A nanobody series against a bacterial DUF433 domain-containing protein

The surface that this nanobody covered on the bacterial DUF433 domain-containing protein was made of helical segments and adjoining loops, with a hydrophobic patch among charged and polar side chains.

Target sequence: MPARLLYNGSNEDPMPHWQPAAYKEYQWIVADPQLLGGKLAIRGTRLAVSLILECLAGGMTLDDIDQSFDCDFPRQALPEVLKVASEFTDSFHVAA

Starting nanobody: QLQLVETGGGLVKPGGSLRLSCVVSGFTVRNRFMAWVRQAPGKELEWVSTIFGVSGRIYYEDSVRGRFTISTDNAKNTLYLQMSSLKPEDTAVYYCARGGVPGDEPTLDYDPWGQGTQVTVSS

A model of the two together, with the target as the first chain:
């Protein structure tokens, strides 16, 4: 007996279309407290950047990701996913 | 054709152990969030544990944490649940399913899922 996936987050009440806040100057990366608790996410999805990176590191293709999460992952987002990961890892330093 | 087949259930005394297996065909277990769920007689379906094999993310419902261990054998495309320190309240039909943690990201339906295997913990 499967539990239903809540897709789109659509509500019963009439509401203005909410849009998550862009992260810096990225077109495809968003960061908004109302989406995934503020984790970096892919615009138009409920997928965290960190989840996408885990999937790719584990050898999943983008088609695998679409099938695993029943989504149409925006391929244009992939360069930005990688760029934001590069920024975060570049700021990490091991203390001497 | 998608197919999940659970085995390993049975009658066991309190404090005992069982290992449940779920052989999967039609999709790659490693690439999916996979779950164990259970249903006791007259009760609602209860989530037990979830694993995402690609990253090694593992989640447990509080009442089984420390007693149950979820794992996969990717070469056999098989999901396991090692159950230890079993209690009478663990008595249920156990199902393996493709799906995540209720109320977490990504939240997926439990679909497909198997026919279930009965676990009975009784003195």
């Amino acid at each position: 007996m499967p539990a239903r996936l809540l897709y789109n987050g659509s509500n019963e009440d009439p509401m203005p279309h909410w849009q998550p806040a862009a992260y810096k100057e990225y077109q495809w990366i968003v960061a908004d407290p109302q989406l995934l608790g503020g984790k970096l996410a892919i615009r138009g999805t409920r997928l965290a950047v960190s989840l996408i990176l885990e999937c790719l590191a584990g050898g999943m293709t983008l088609d695998d990701i679409d099938q695993s999460f029943d989504c149409d992952f925006p391929r244009q987002a992939l360069p930005e996913v990688l760029k934001v990961a590069s920024e975060f890892t570049d700021s990490f330093h091991v203390a001497a | 054709q998608l197919q999940l087949v659970e085995t390993g259930g049975g009658l066991v005394k309190p404090g005992g152990s069982l290992r449940l297996s779920c052989v999967v065909s039609g999709f790659t277990v490693r690439n999916r969030f996979m779950a164990w769920v259970r249903q006791a007689p007259g009760k609602e379906l209860e989530w037990v544990s979830t694993i995402f094999g690609v990253s090694g993310r593992i989640y447990y419902e509080d009442s089984v944490r420390g007693r149950f261990t979820i794992s996969t054998d990717n070469a056999k495309n098989t999901l396991y649940l090692q159950m230890s320190s079993l209690k009478p309240e663990d008595t249920a039909v156990y199902y393996c399913a493709r799906g995540g943690v209720p109320g977490d990201e990504p939240t997926l339906d439990y679909d497909p899922w198997g026919q279930g295997t009965q676990v009975t913990v009784s003195s």

All structures and binding effects here were model predictions, and experiments might show otherwise. Numbering is sequential along each chain and follows no antibody scheme. Every substitution was in the nanobody, and each step was compared with the reference, the best design up to that point.

1. R30->T + E105->Q changed a CDR1 arginine that hydrogen-bonded to the backbone of target G58, and a CDR3 glutamate that lay against target L36 and formed a salt bridge with K39. The variant underperformed the start in silico. It could not be placed reliably on the target, and the loss of either polar interaction may have been responsible.

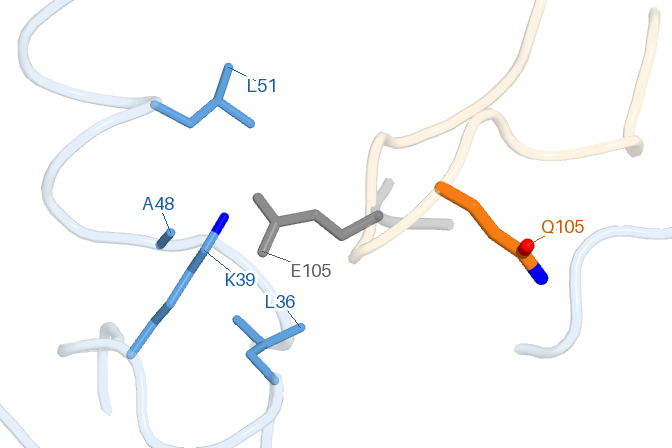
E105->Q overlaid on the earlier pose, with the old side chain gray, the new one orange and target L36, K39, A48 and L51 blue. Each close-up shows one of several predicted models, with close polar atoms joined by dashes; the discussion ignores those that don't recur across predictions.

2. V54->L + D109->E lengthened two side chains. V54 in CDR2 had rested on target C55, G58 and M60, while D109 in CDR3 had paired with target R4. The combination was computed to be unfavorable. No dependable pose emerged, so the contacts offered no explanation.

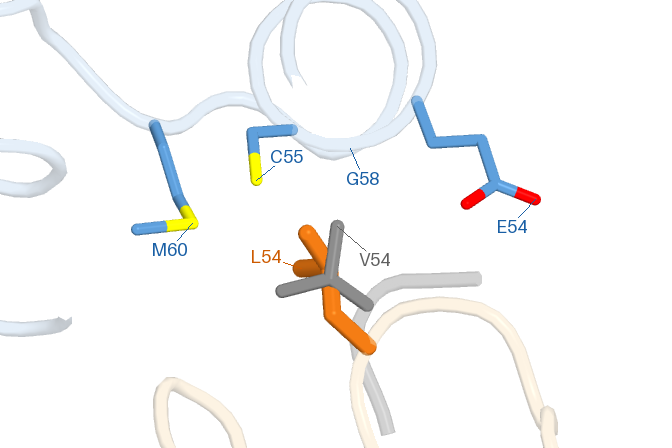
V54->L beside target E54, C55, G58 and M60.

3. V54->L + D109->L made the same change over target C55, G58 and M60, this time removing the charge opposite target R4. It came out behind the start in the prediction. Its placement was uncertain, and the two effects could not be separated.

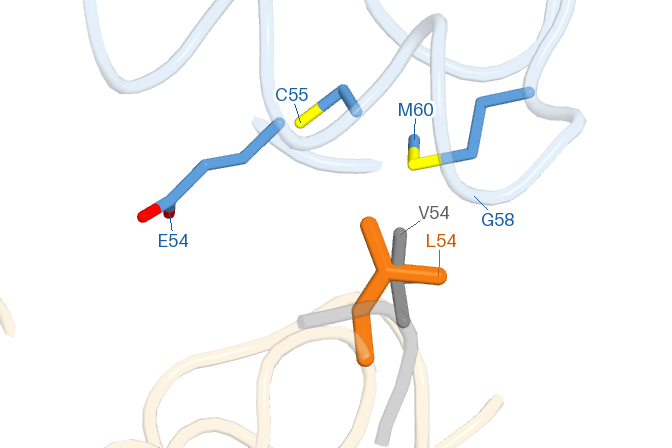
V54->L with target E54, C55, G58 and M60 around it.

4. N31->G + I58->T removed a CDR1 side chain that touched target M60, at a position whose backbone hydrogen-bonded to target S68. I58 in CDR2 had no consistent contact. By the score, the variant was inferior, and the start remained the reference. There was no trustworthy pose, though glycine could have cost packing and loosened the loop.

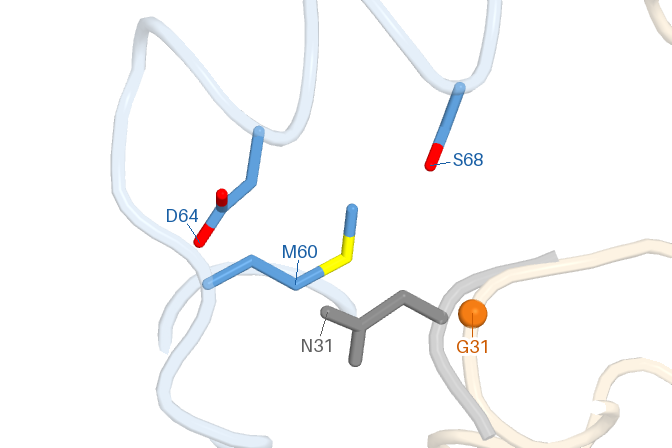
N31->G near target M60, D64 and S68.

5. R32->L replaced a CDR1 arginine that hydrogen-bonded to the backbone of target Q67 and leaned on S68. This single substitution outperformed the start in silico by a wide margin and became the reference. L32 kept the S68 contact, the pose shifted, and nanobody F27 settled against Q67. A shorter, uncharged side chain probably let CDR1 seat better on the helix, outweighing the lost hydrogen bond.

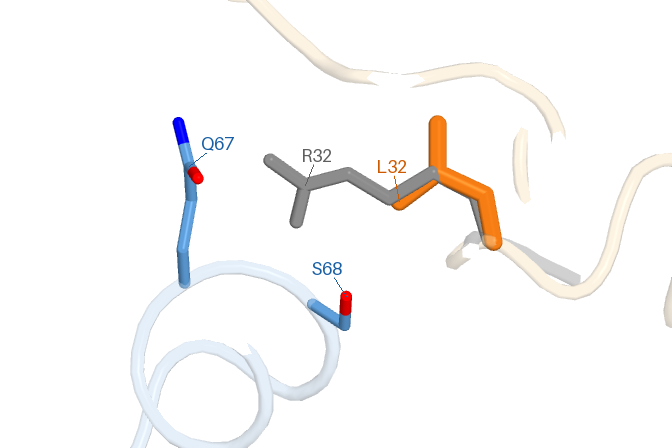
R32->L opposite target Q67 and S68.

6. F52->Y + R98->Q added a hydroxyl to a CDR2 ring lying on target E54 and C55, and neutralized a CDR3 arginine that grazed target Q67, S68 and D70. The pair was computed to be strongly unfavorable and gave no reliable pose. Burying the hydroxyl or losing a positive charge near D70 might each have been costly.

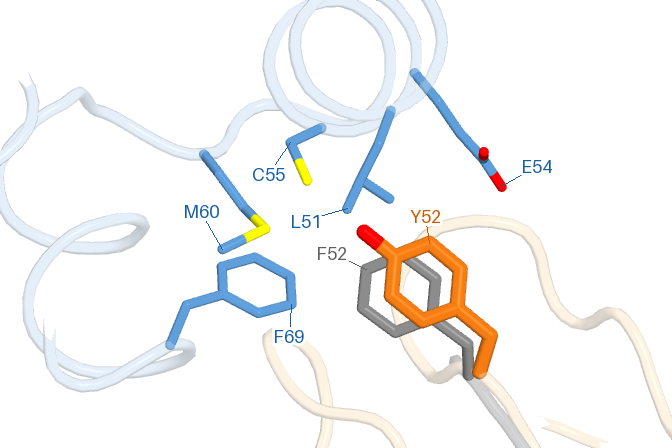
F52->Y overlaid on the earlier pose, among target L51, E54, C55, M60 and F69.

7. R57->D + D109->E reversed the charge of a CDR2 residue salt-bridged to target E54, and extended D109, which now only brushed target R4. In the prediction the variant came out far behind. Although it could not be positioned with confidence, an acid facing E54 was the likelier culprit.

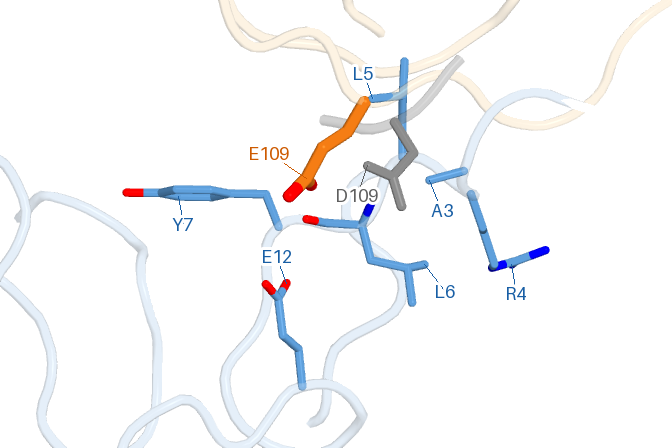
D109->E overlaid on the earlier pose, near target A3 through Y7 and E12.

8. D109->E alone altered that marginal contact with target R4. The score was essentially unchanged, and the substitution was not kept. E109 merely skimmed target L6 and Y7, suggesting that the position contributed little and pointing to R57->D as the problem in step 7.

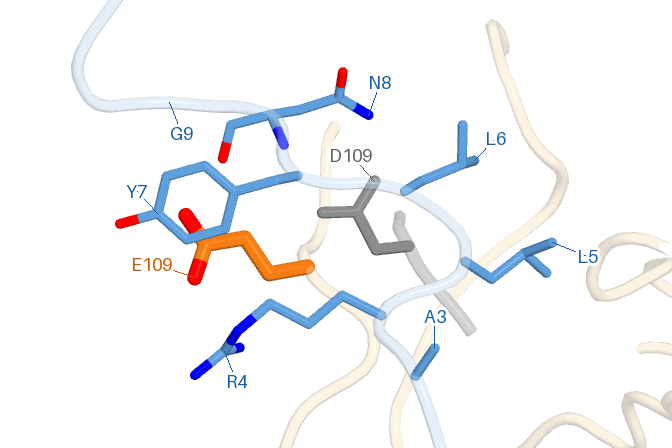
D109->E alongside target A3 through G9.

9. R30->K + S55->R changed two hydrogen-bond donors: R30 to the backbone of target G58, and S55 in CDR2 to target E54, against which it also sat. The variant was far inferior by the score, with no convincing pose. Lysine may have failed to reproduce arginine's bonding geometry, or arginine may have been too large for the serine's place.

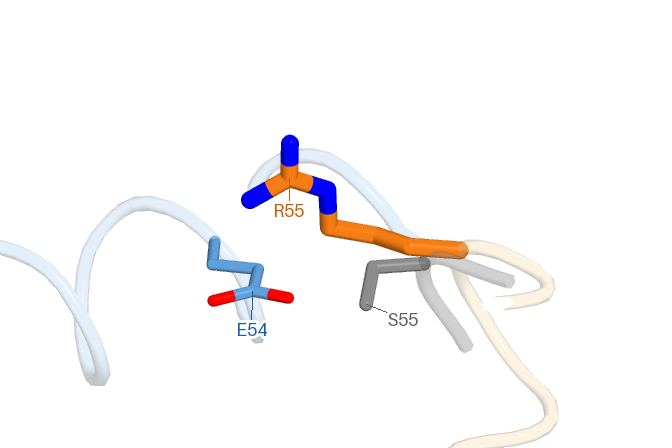
S55->R overlaid on the earlier pose, next to target E54.

10. L32->W + D109->E put a large ring where leucine met target S68, and again lengthened the acid at the fringe of target R4. It underperformed the reference in silico. W32 touched target Q67 and S68, while E109 grazed N8. In the shifted pose, nanobody V54 reached target C55, but F27 and Y110 lost their packing and R57 approached the like charge of target K39. Since D109->E alone had been neutral, tryptophan's bulk was the probable cause.

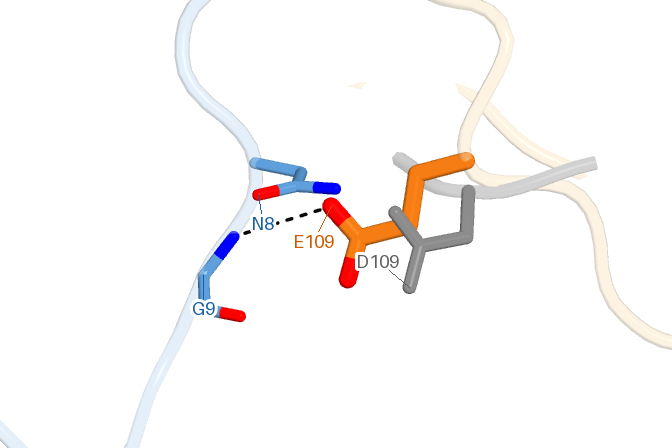
D109->E near target N8 and G9, with the old binder overlaid on the new pose.

11. L32->N + Y110->L exchanged the leucine on target S68 and a CDR3 tyrosine on target L5. The variant came out about level in the prediction and was not retained. N32 still met S68, whereas L110 had no lasting contact. As the pose moved, nanobody V54 gained target C55 and F27 left Q67. Modest size thus seemed to matter more than hydrophobicity at position 32.

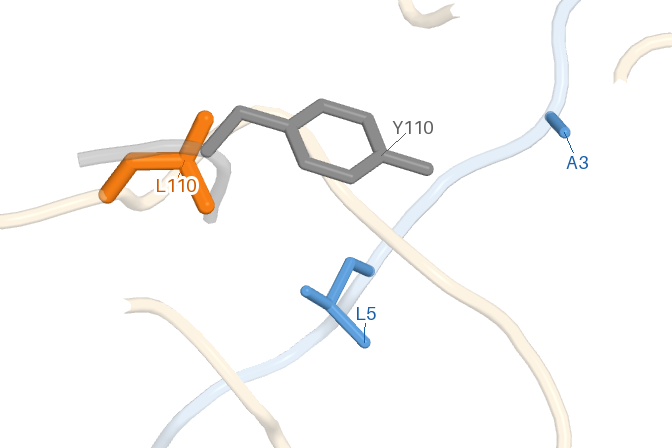
Y110->L beside target A3 and L5.

12. F27->S + S55->N removed the CDR1 ring on target Q67 and enlarged the serine bonded to target E54. Together they were computed to be unfavorable. S27 scarcely reached Q67, and N55 kept the hydrogen bond without the packing. Nanobody D109 regained its salt bridge to target R4, while Y110 left L5. Looser packing at either substituted site could have explained the decline.

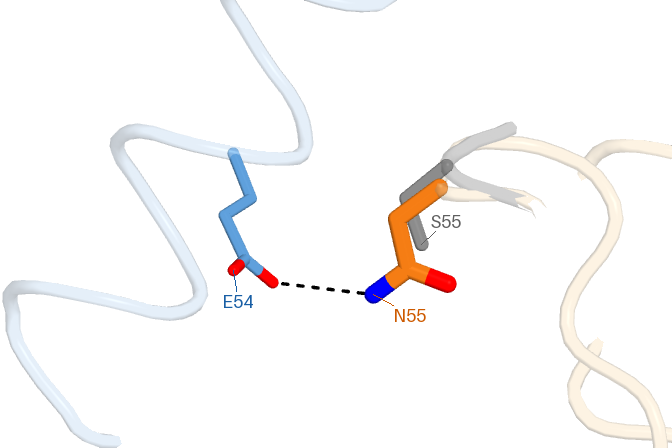
S55->N facing target E54.

13. R30->S + L108->S shortened the arginine bonded to target G58 and a CDR3 leucine resting on target L5 and Y7. This variant underperformed badly in silico, and its pose was unresolved. All three replacements of R30 had now fared poorly, suggesting that its backbone hydrogen bond mattered, although none was tested alone.

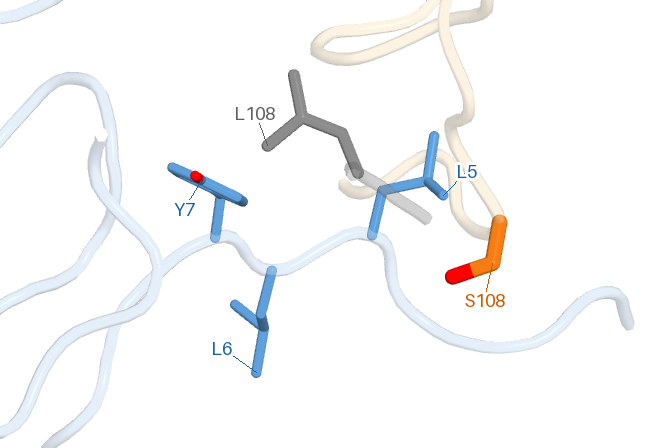
L108->S overlaid on the earlier pose, by target L5, L6 and Y7.

14. F27->H + P102->D changed the ring on target Q67 and a CDR3 proline with no stable contact. The variant was superior by the score, and both substitutions joined L32 in the reference. D102 formed a salt bridge with target R46, while H27 only brushed Q67. The pose shifted, bringing nanobody V54 onto target C55, V101 onto L51, and R98 into a hydrogen bond with the S68 backbone, as Y110 left L5. The new charge pair plausibly anchored CDR3, though its effect was not isolated.

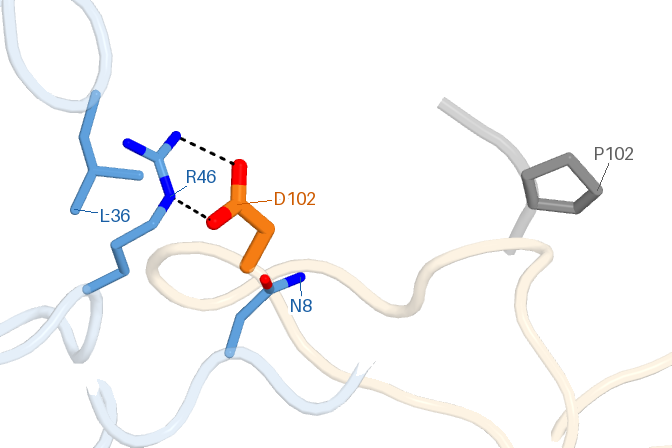
P102->D near target N8, L36 and R46, with the old binder overlaid on the new pose.

15. F52->R + D109->E replaced the ring on target C55 and an aspartate that no longer made steady contact. The result was computed to be highly unfavorable. R52 paired with target E54, but nanobody R57 lost its own bridge to E54 and R98 its bond to S68, while E109 stayed unengaged. Arginine apparently competed for an acid that already had a partner, at the expense of aromatic packing.

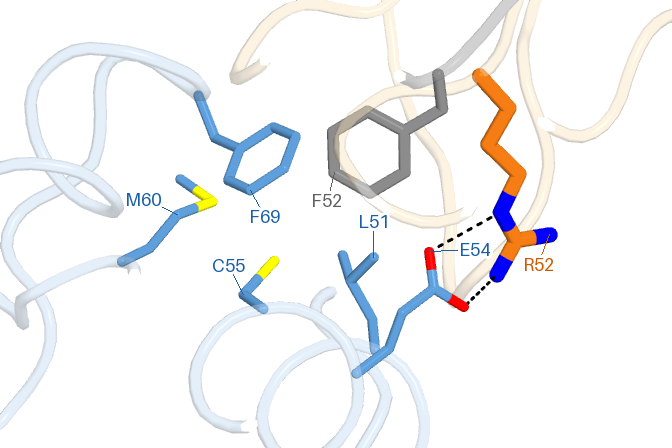
F52->R among target L51, E54, C55, M60 and F69.

16. V54->L + D109->E repeated step 2 on the current reference, where V54 lay on target C55, G58 and M60 and D109 had no regular partner. The variant performed about equally in silico and was set aside. L54 covered the same three residues and E109 remained free. Leucine evidently fitted here, so the earlier penalty probably depended on the surrounding design.

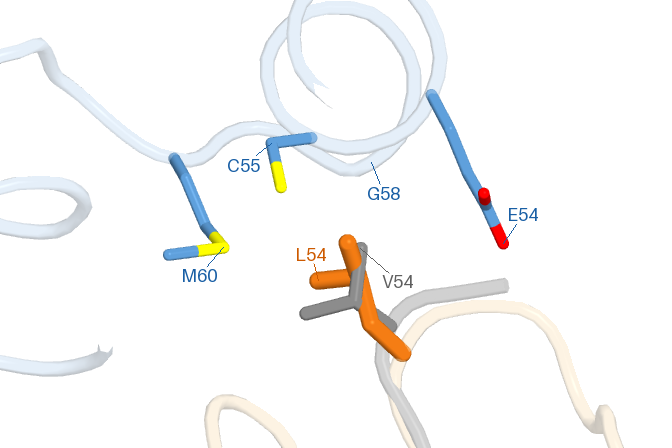
V54->L shown with target E54, C55, G58 and M60.

17. D109->G + D111->M removed two CDR3 acids, neither in sustained contact with the target. The change was computed to be roughly neutral, and the reference stood. G109 skimmed target Y7 and M111 lay against L5, suggesting that extra packing on the target's N-terminal stretch added little.

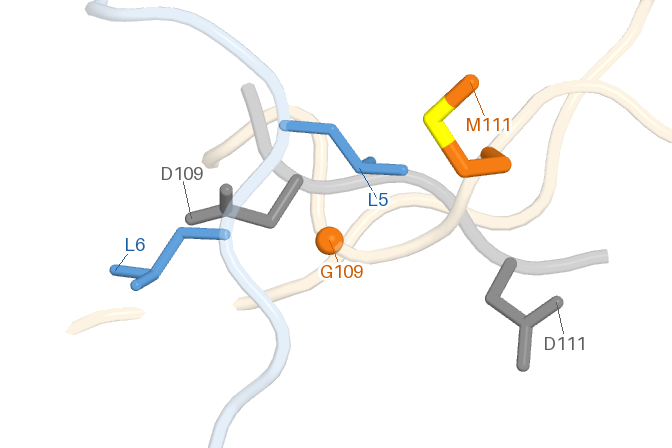
D109->G + D111->M near target L5 and L6, with the old binder overlaid on the new pose.

18. F33->L + G100->V replaced the CDR1 ring seated on target L51 and F69, along with a CDR3 glycine that had no steady contact. The pair came out far behind in the prediction. L33 lost the patch, and V100 hardly touched target L47 and F69. Nanobody V101 moved from target L51 to R46, while D102 lost its bridge to R46 and R98 its bond to S68. The missing ring, a CDR3 distorted by valine, or both may have been responsible.

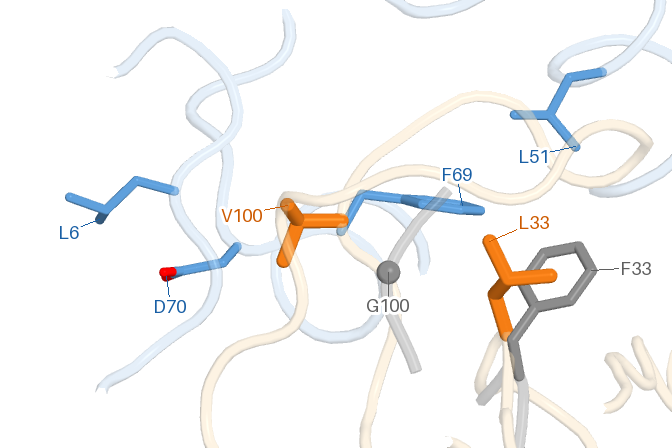
F33->L + G100->V with target L6, L51, F69 and D70.

19. N31->K + G99->A changed the asparagine that touched target M60 and bonded through its backbone to S68, plus a CDR3 glycine without a regular partner. The variant outperformed the reference in silico and replaced it. K31 kept both contacts and added packing and a salt bridge with target D64, while A99 stayed unengaged. Nanobody H27 gained target S68 and F52 gained F69, as V54 left C55. The salt bridge was the likeliest benefit, though alanine may also have steadied CDR3.

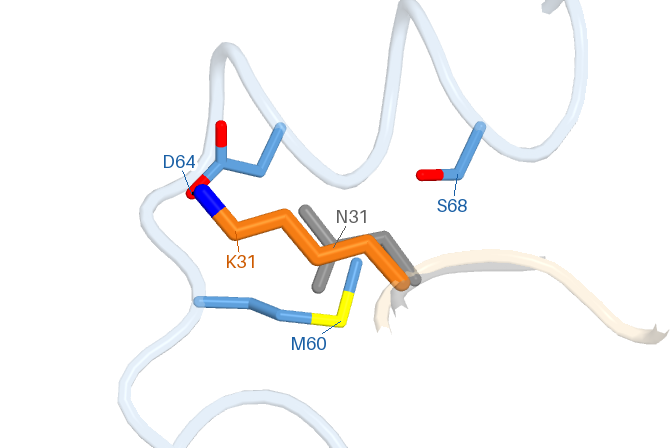
N31->K near target M60, D64 and S68.

The best design overall came from step 19. It carried F27->H + N31->K + R32->L + G99->A + P102->D, was far superior to the start by the score, and had a confidently predicted interface.

Final nanobody: QLQLVETGGGLVKPGGSLRLSCVVSGHTVRKLFMAWVRQAPGKELEWVSTIFGVSGRIYYEDSVRGRFTISTDNAKNTLYLQMSSLKPEDTAVYYCARAGVDGDEPTLDYDPWGQGTQVTVSS

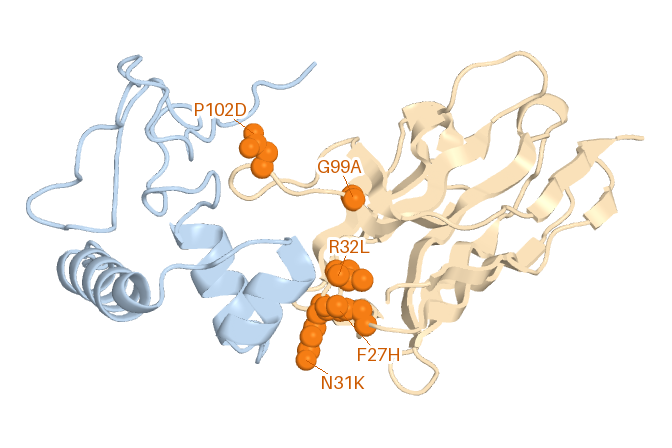
The whole final complex, with the target pale blue, the nanobody pale orange and the side chains that differ from the start as orange spheres.

On this target, the predictions favored a hydrophobic center surrounded by matched charges. Nanobody F33, F52 and V101 together covered target L51, C55 and F69, with valine or leucine at position 54 over G58 and M60. Around them, nanobody K31, R57 and R98 met target D64, E54 and D70, respectively, while D102 and D104 met target R46 and K39. Hydrogen bonds ran from nanobody R30 to the target G58 backbone, from the small S55 to E54, and from the G103 backbone to that of R46 and A48. Positions 101, 103 and 104 were never varied, so their roles rested on the modelled structure alone.

The predictions also favored a modest, uncharged side chain at nanobody position 32 over arginine or tryptophan, and responded little to changes at 109 to 111 once L32 was in place. Mostly on the evidence of paired substitutions, they argued against an acid at 57, a larger residue at 55, and giving up R30 or the phenylalanines at 33 and 52.